Researcher: The target is YajD, a putative HNH nuclease from Enterococcus. Its site consists mostly of loops, and the binder is a 68-residue minibinder.

Target sequence: MSKPKRKCAVASCNVLIDYSEMYCMKHKQIKQEQAYVRNKHYNNTVRYSEKNKQYADFYNSREWKNKRKQILIRDNYICQPCLEEKGLIHEANMVHHKDELKDNWEKRLDEENLESVNTICHNKIDKKNRQNKKTK

Starting binder: NDDDNENAEDIYQSPDGILAILDGRTMRITVLGRTFEYQAPYPPGKRKRMKELIVRLARQLLRAVKAQ

A model of the two together, with the target as the first chain:
Amino acid sequence: MSKPKRKCAVASCNVLIDYSEMYCMKHKQIKQEQAYVRNKHYNNTVRYSEKNKQYADFYNSREWKNKRKQILIRDNYICQPCLEEKGLIHEANMVHHKDELKDNWEKRLDEENLESVNTICHNKIDKKNRQNKKTK
Amino acid sequence: NDDDNENAEDIYQSPDGILAILDGRTMRITVLGRTFEYQAPYPPGKRKRMKELIVRLARQLLRAVKAQ
Repeated sequence: MSKPKRKCAVASCNVLIDYSEMYCMKHKQIKQEQAYVRNKHYNNTVRYSEKNKQYADFYNSREWKNKRKQILIRDNYICQPCLEEKGLIHEANMVHHKDELKDNWEKRLDEENLESVNTICHNKIDKKNRQNKKTK
Repeated sequence: NDDDNENAEDIYQSPDGILAILDGRTMRITVLGRTFEYQAPYPPGKRKRMKELIVRLARQLLRAVKAQ
């Protein structure tokens, strides 16, 4: 008695296979590779979204809001780069991380990693950091 | 309070050795015999916020000098 056979499930494939299988060996391997690529892409997308959520949750946290206020008061609401580099008394309106969250999460609340800045000075610092990373 | 001329504004003096003199955009802050010079981005005579920043900075400088 012959064992039951079926056609490979790929529309243009005529290879006969064991009835318990869905694909011939060639197409089985192709399907496994396609599943691997899809799963890898999905995992990378989820990991990226989770990190962005972590940063957003931190900036909305009570811990951050309290620390930000503490740093502004420590710096007397004066932009520290303007004061240190130019001797210019410029009002601060934000607090920035010297080591960005993505580069050093453990220092997110460390006072030595935080300084008060004016928005204009913040944009210049961010541009400078991008240039430094570009050369590495 | 009233010895200022029109070009010298925002004099602050305290018993613990702070003297801040603002002349146009140039600010000189003397704390415990040490003088620091800064610039203001605007003539500060009409900006109460700038006077507040000056006093805060002067007190910060005093704490820093005392810590040395």

How do they meet?

Modeller: The binder's fourth strand pairs with the backbone of target G87 and I89, while its helix lies across target N76, Y77, I78, L83, I89 and E91. All structures and binding changes here are computed predictions, not measurements.

Researcher: The start is our running best. Does the binder variant with R49L and R56Q hold the target more tightly?

Modeller: Seemingly not; its predicted grip loosens greatly. On the binder's helix, R49 forms a salt bridge with target E91, and R56 rests against target N76 and Y77. The variant has no reliable placement, and neither swap can be blamed alone.

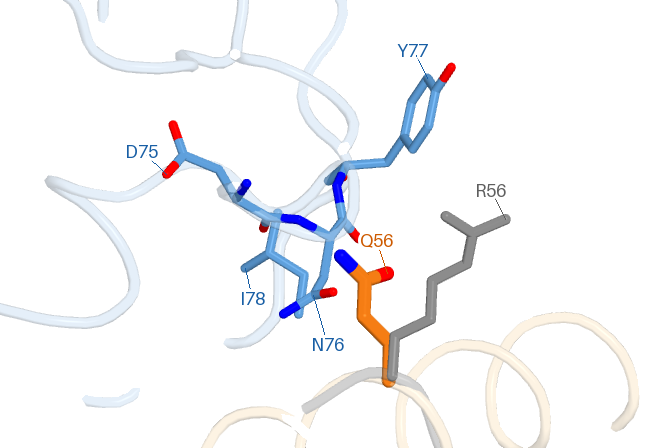
R56Q is overlaid on the earlier pose, with the old side chain gray, the new one orange and target D75 to I78 blue. Throughout, dashed lines are the polar contacts of just the one model drawn; the text counts only contacts that most of the models share.

Researcher: Is A40V tolerated without loss of affinity?

Modeller: No, predicted affinity falls. This binder loop alanine only grazes target L88. Branched valine may crowd the loop, though its position is uncertain.

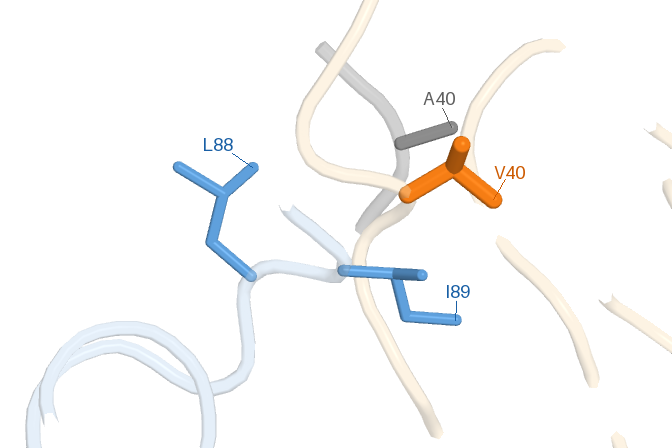
A40V is overlaid on the earlier pose beside target L88 and I89.

Researcher: Could Q39M with R56H give a tighter hold?

Modeller: No, a much looser hold is predicted. Binder Q39 hydrogen-bonds to target G87 and I89 through its backbone, which methionine could also do. Histidine may lack arginine's reach toward target N76 and Y77, but the two effects cannot be separated.

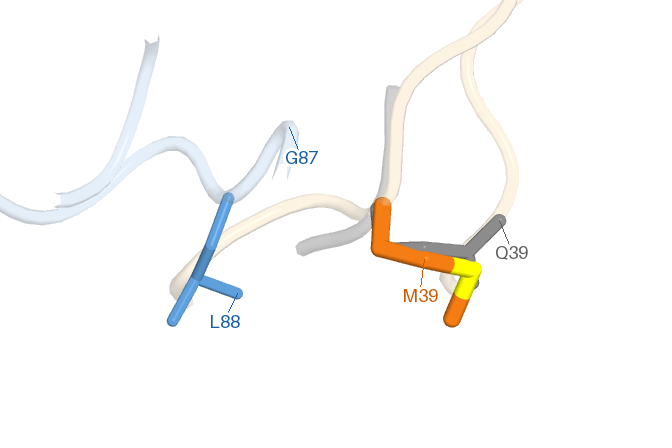
Q39M is overlaid on the earlier pose beside target G87 and L88.

Researcher: Following A40I, how does the binder compare with the running best?

Modeller: It is predicted to bind far worse. No dependable pose emerges, but isoleucine is larger than valine and costs more, suggesting little room near target L88.

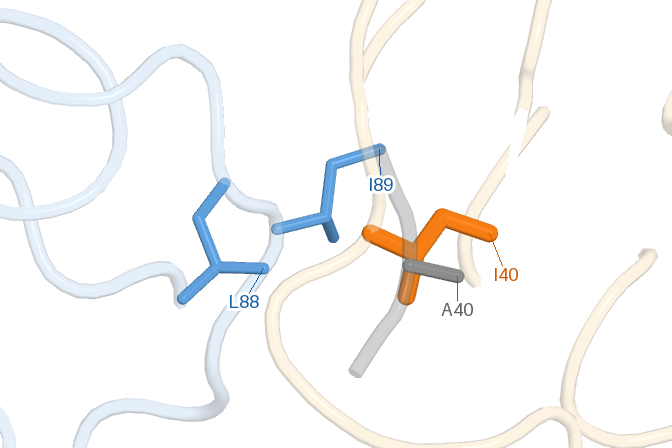
A40I is overlaid on the earlier pose beside target L88 and I89.

Researcher: Does the variant with L57Y and Q60Y hold on more tightly?

Modeller: Seemingly not; its modelled grip loosens sharply. On the binder's helix, L57 meets hydrophobic target I78, L83 and I89, while Q60 hydrogen-bonds to target N76. Bulky tyrosines might disturb either arrangement.

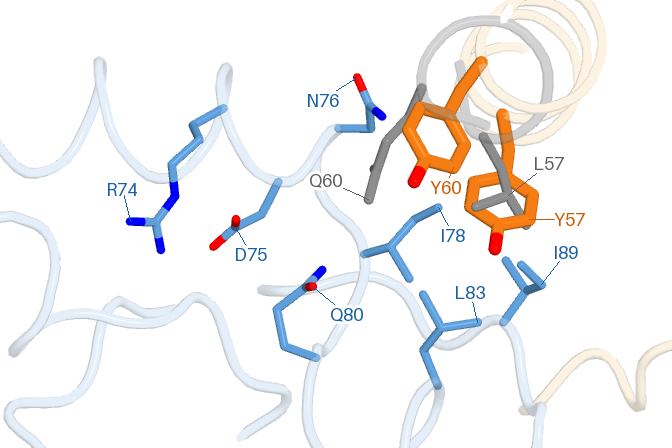
L57Y and Q60Y appear with target residues including N76, I78, L83 and I89.

Researcher: Are R49Q and L53H tolerated together?

Modeller: No, much of the predicted affinity is lost. Neutral glutamine cannot keep the salt bridge to target E91, and histidine puts a polar ring where binder L53 touches target Y77, I78 and E91. Either could be responsible.

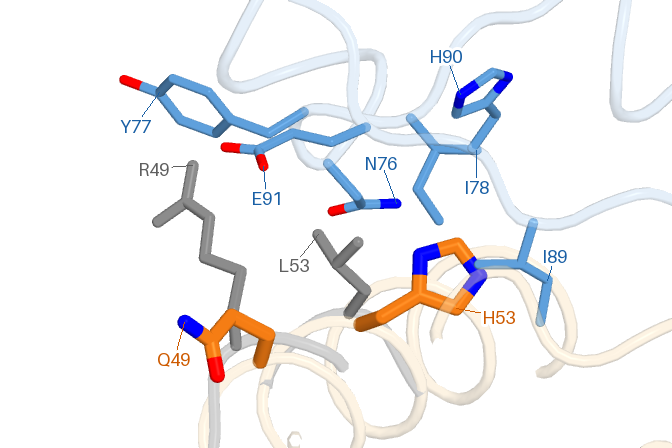
R49Q and L53H are overlaid on the earlier pose near target Y77, I78 and E91.

Researcher: Could Y38L tighten the hold?

Modeller: No, the computed hold is far looser. From the binder's fourth strand, Y38 covers target L83, G87 and I89. Leucine is hydrophobic too, so the ring's breadth and reach probably matter.

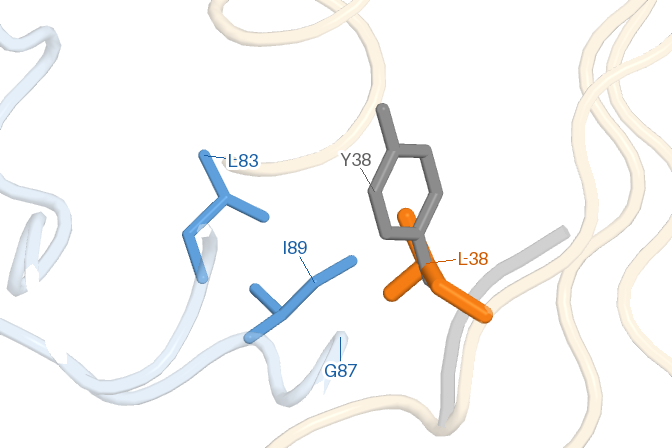
Y38L is overlaid on the earlier pose beside target L83, G87 and I89.

Researcher: Following Q39E, how does binding compare with the running best?

Modeller: It is predicted to be worse. Binder Q39 touches target L88, but its hydrogen bonds use backbone atoms that glutamate shares. With no trustworthy pose for the variant, the contacts leave this loss unexplained.

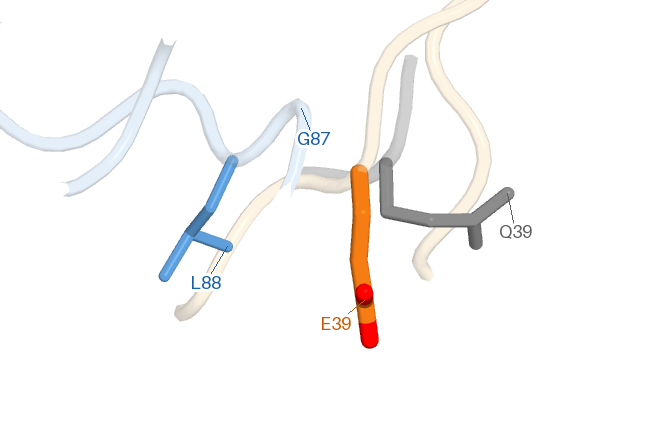
Q39E appears with target G87 and L88.

Researcher: Does the variant with R56K and L57D grip more tightly?

Modeller: Seemingly not; its predicted grip is far weaker. Lysine keeps the positive charge near target N76 and Y77 but loses arginine's flat tip. Aspartate would bring a charge against hydrophobic target I78, L83 and I89, a plausible penalty that this pair does not isolate.

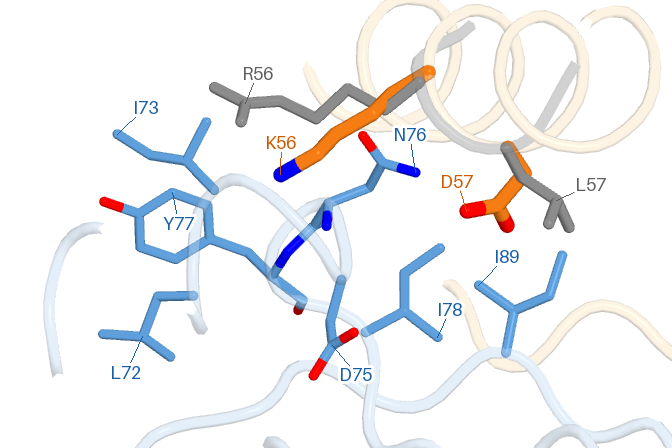
R56K and L57D are overlaid on the earlier pose near target N76, Y77, I78 and I89.

Researcher: Is R49I tolerated without loss of affinity?

Modeller: No, computed affinity drops steeply. Isoleucine offers no charge to pair with target E91. As a lone swap, it shows that binder R49 matters, probably through its salt bridge.

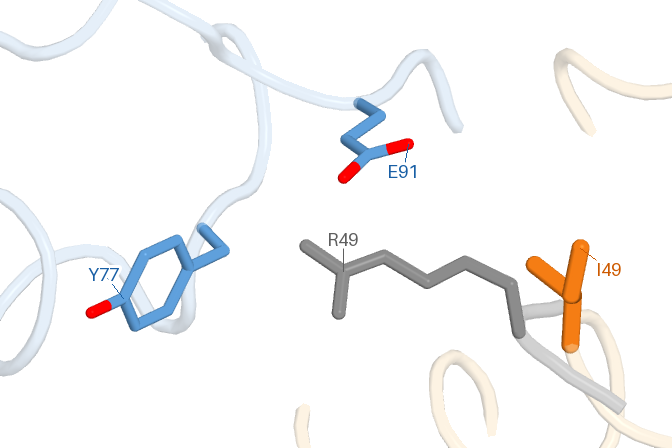
R49I is overlaid on the earlier pose beside target Y77 and E91.

Researcher: Could R56T give a tighter hold?

Modeller: No, a far looser one is expected. Binder R56 lays a long side chain against target N76 and Y77. Threonine is probably too short to replace it, and is also less suited to a helix.

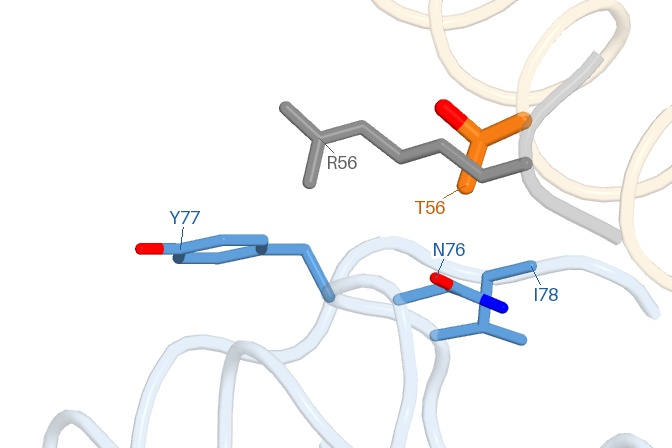
R56T appears with target N76, Y77 and I78.

Researcher: Following P41E and L57F, how does the binder compare with the running best?

Modeller: It is predicted to bind better, and both swaps carry forward. In the binder's loop, P41 touches only target L88; E41 also reaches target H90 and makes a backbone hydrogen bond with target I89. Proline lacks a backbone NH, so replacing it may extend the strand pairing.

Binder F57 meets target I78, L83 and I89, as leucine does. Meanwhile, binder M27 loses contact with target I89, and binder L53 with target I78. This trial alone cannot divide the credit.

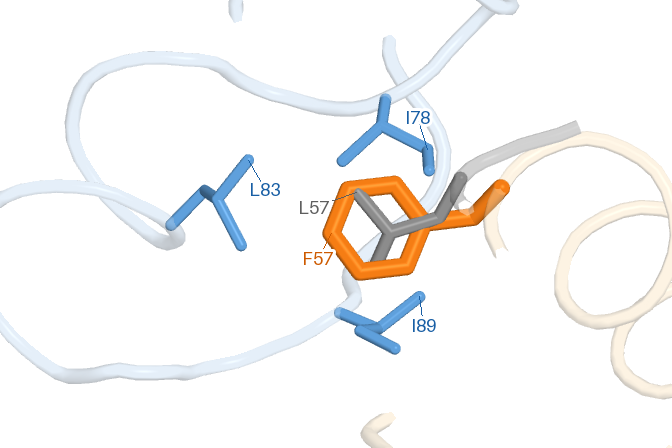
L57F appears with target I78, L83 and I89.

Researcher: Does adding A40K and L53I make it hold on more tightly?

Modeller: Seemingly not; the modelled grip loosens greatly. Binder A40 just brushes target L88 and I89, and lysine may be too large there. Isoleucine branches close to the helix backbone where binder L53 meets target E91, so either swap could interfere.

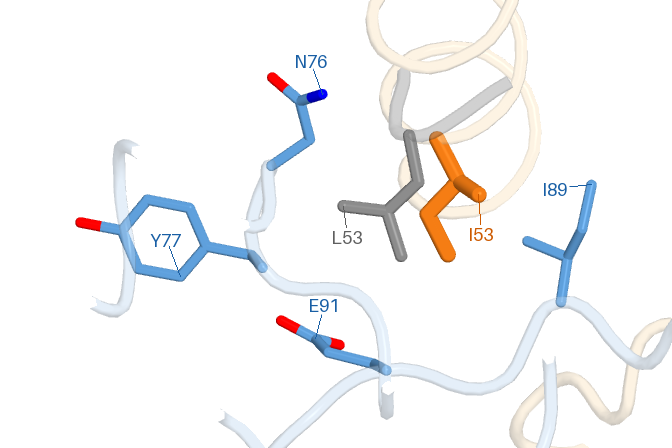
L53I is overlaid on the earlier pose near target N76, Y77, I89 and E91.

Researcher: Is Q39E tolerated in this running best?

Modeller: Yes, with predicted affinity about unchanged, so glutamine stays. Both residues make the backbone hydrogen bonds to target G87 and I89. The same swap harms the starting design, so its effect depends on context; perhaps the added backbone bond nearby steadies the strand.

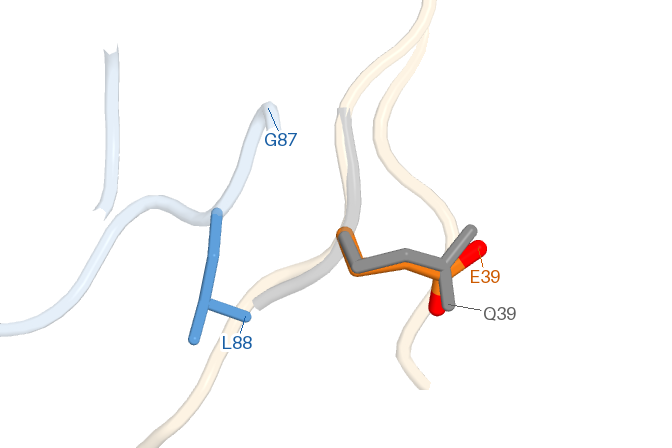
Q39E appears beside target G87 and L88.

Researcher: Could R49G give the binder a tighter hold?

Modeller: No, the predicted hold is much looser. Glycine removes the side chain that touches and pairs with target E91, and its flexibility may also weaken the binder's helix.

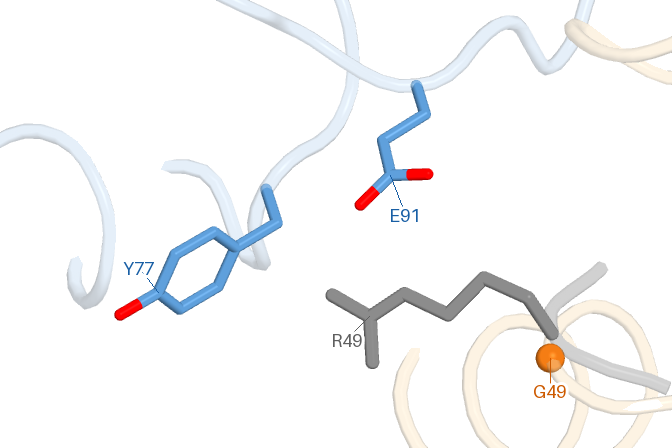
R49G is overlaid on the earlier pose beside target Y77 and E91.

Researcher: Following R49N, how does binding compare?

Modeller: It is computed to be far worse than the running best. Asparagine is polar but short and neutral. Taken with isoleucine and glycine, it suggests that target E91 needs a partner with both reach and positive charge.

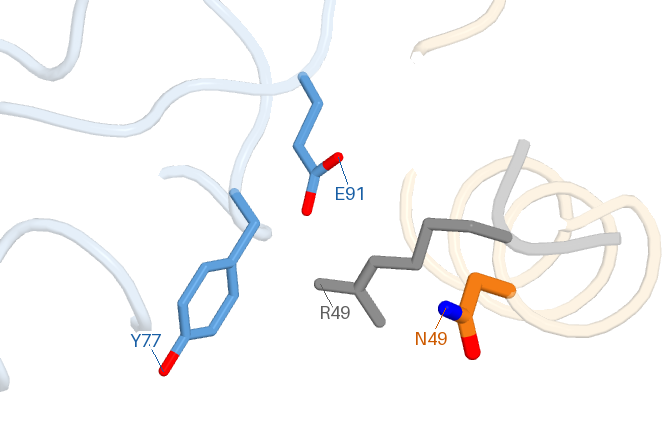
R49N appears with target Y77 and E91.

Researcher: Does the E41K variant hold on more tightly?

Modeller: Seemingly not; its predicted grip stays similar, and glutamate remains. Lysine keeps the contacts with target L88 and H90 and the backbone bond to target I89, which binder M27 touches again. Since reversing the charge changes little, the backbone probably matters more here.

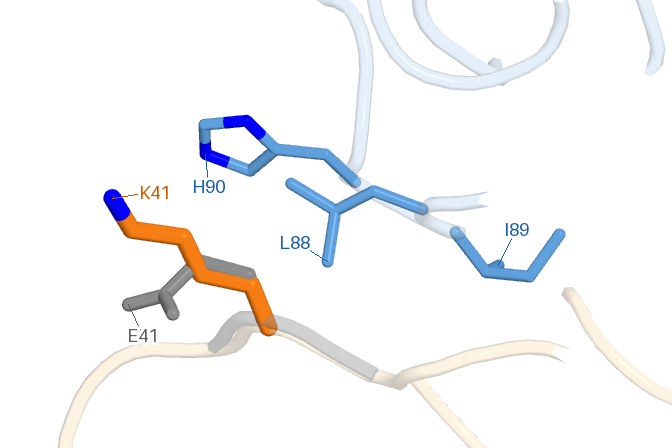
E41K appears with target L88, I89 and H90.

Researcher: Is F57L tolerated without loss of affinity?

Modeller: Yes, and predicted affinity even improves, making this the running best. Leucine touches the same target I78, L83 and I89, while binder M27 regains target I89 and binder L53 regains target I78. The smaller side chain may let its neighbours settle closer. This design differs from the start only by P41E, so that swap accounts for the earlier gain.

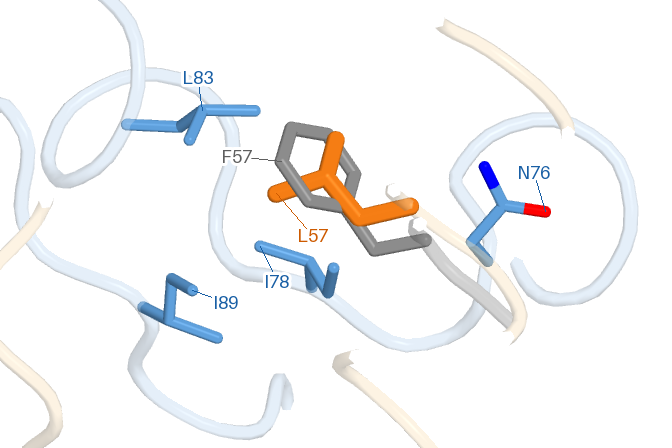
F57L appears with target N76, I78, L83 and I89.

Researcher: Could M27V give a tighter hold?

Modeller: Yes, a tighter hold is predicted, and the swap is kept. From the binder's third strand, valine touches target I89 just as methionine does, and binder L53 gains contact with target Y77. Compact, branched valine suits a strand and may help the helix seat, though that is an inference.

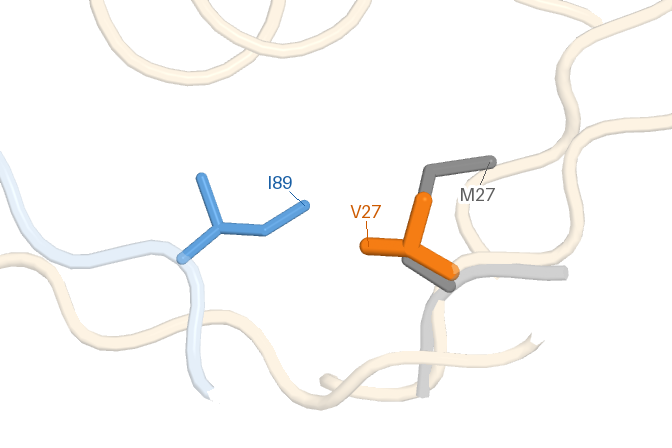
M27V appears with target I89.

Researcher: Which design is best overall?

Modeller: The one carrying M27V and P41E, which is predicted to bind far better than the start, with a confidently modelled interface.

Its sequence is: NDDDNENAEDIYQSPDGILAILDGRTVRITVLGRTFEYQAEYPPGKRKRMKELIVRLARQLLRAVKAQ

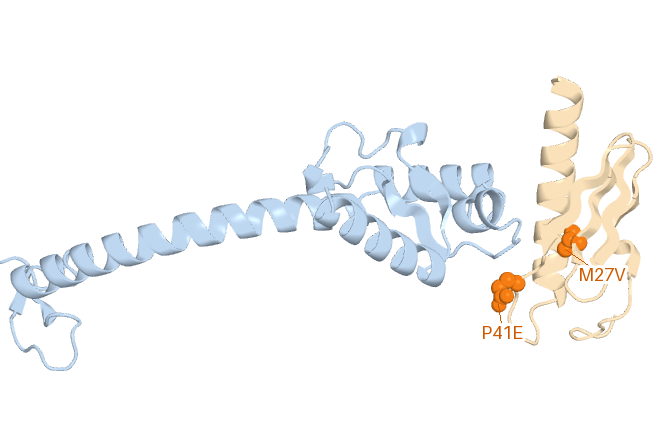
The whole complex shows the target in pale blue and the binder in pale orange, with the M27V and P41E side chains as orange spheres.

Researcher: What does this target want from a binder?

Modeller: The predictions favor backbone pairing with target G87 and I89 through binder positions 39 and 41. Glutamine is the safer choice at 39, and either glutamate or lysine serves at 41. Around target I89 and L83 they favor a closely fitted hydrophobic cluster: the binder's compact V27, aromatic Y38 and aliphatic L57.

Along the binder's helix, they favor a long, positive R49 for target E91 and a long R56 against target N76 and Y77. Binder M50, L53 and Q60 also make contacts, but no trial isolates their contributions.

In the binder, the predictions argue against proline at 41, bulk at 40, leucine in place of the ring at 38, and short or neutral replacements for either arginine. At 57, phenylalanine is accommodated, but leucine is predicted to bind better.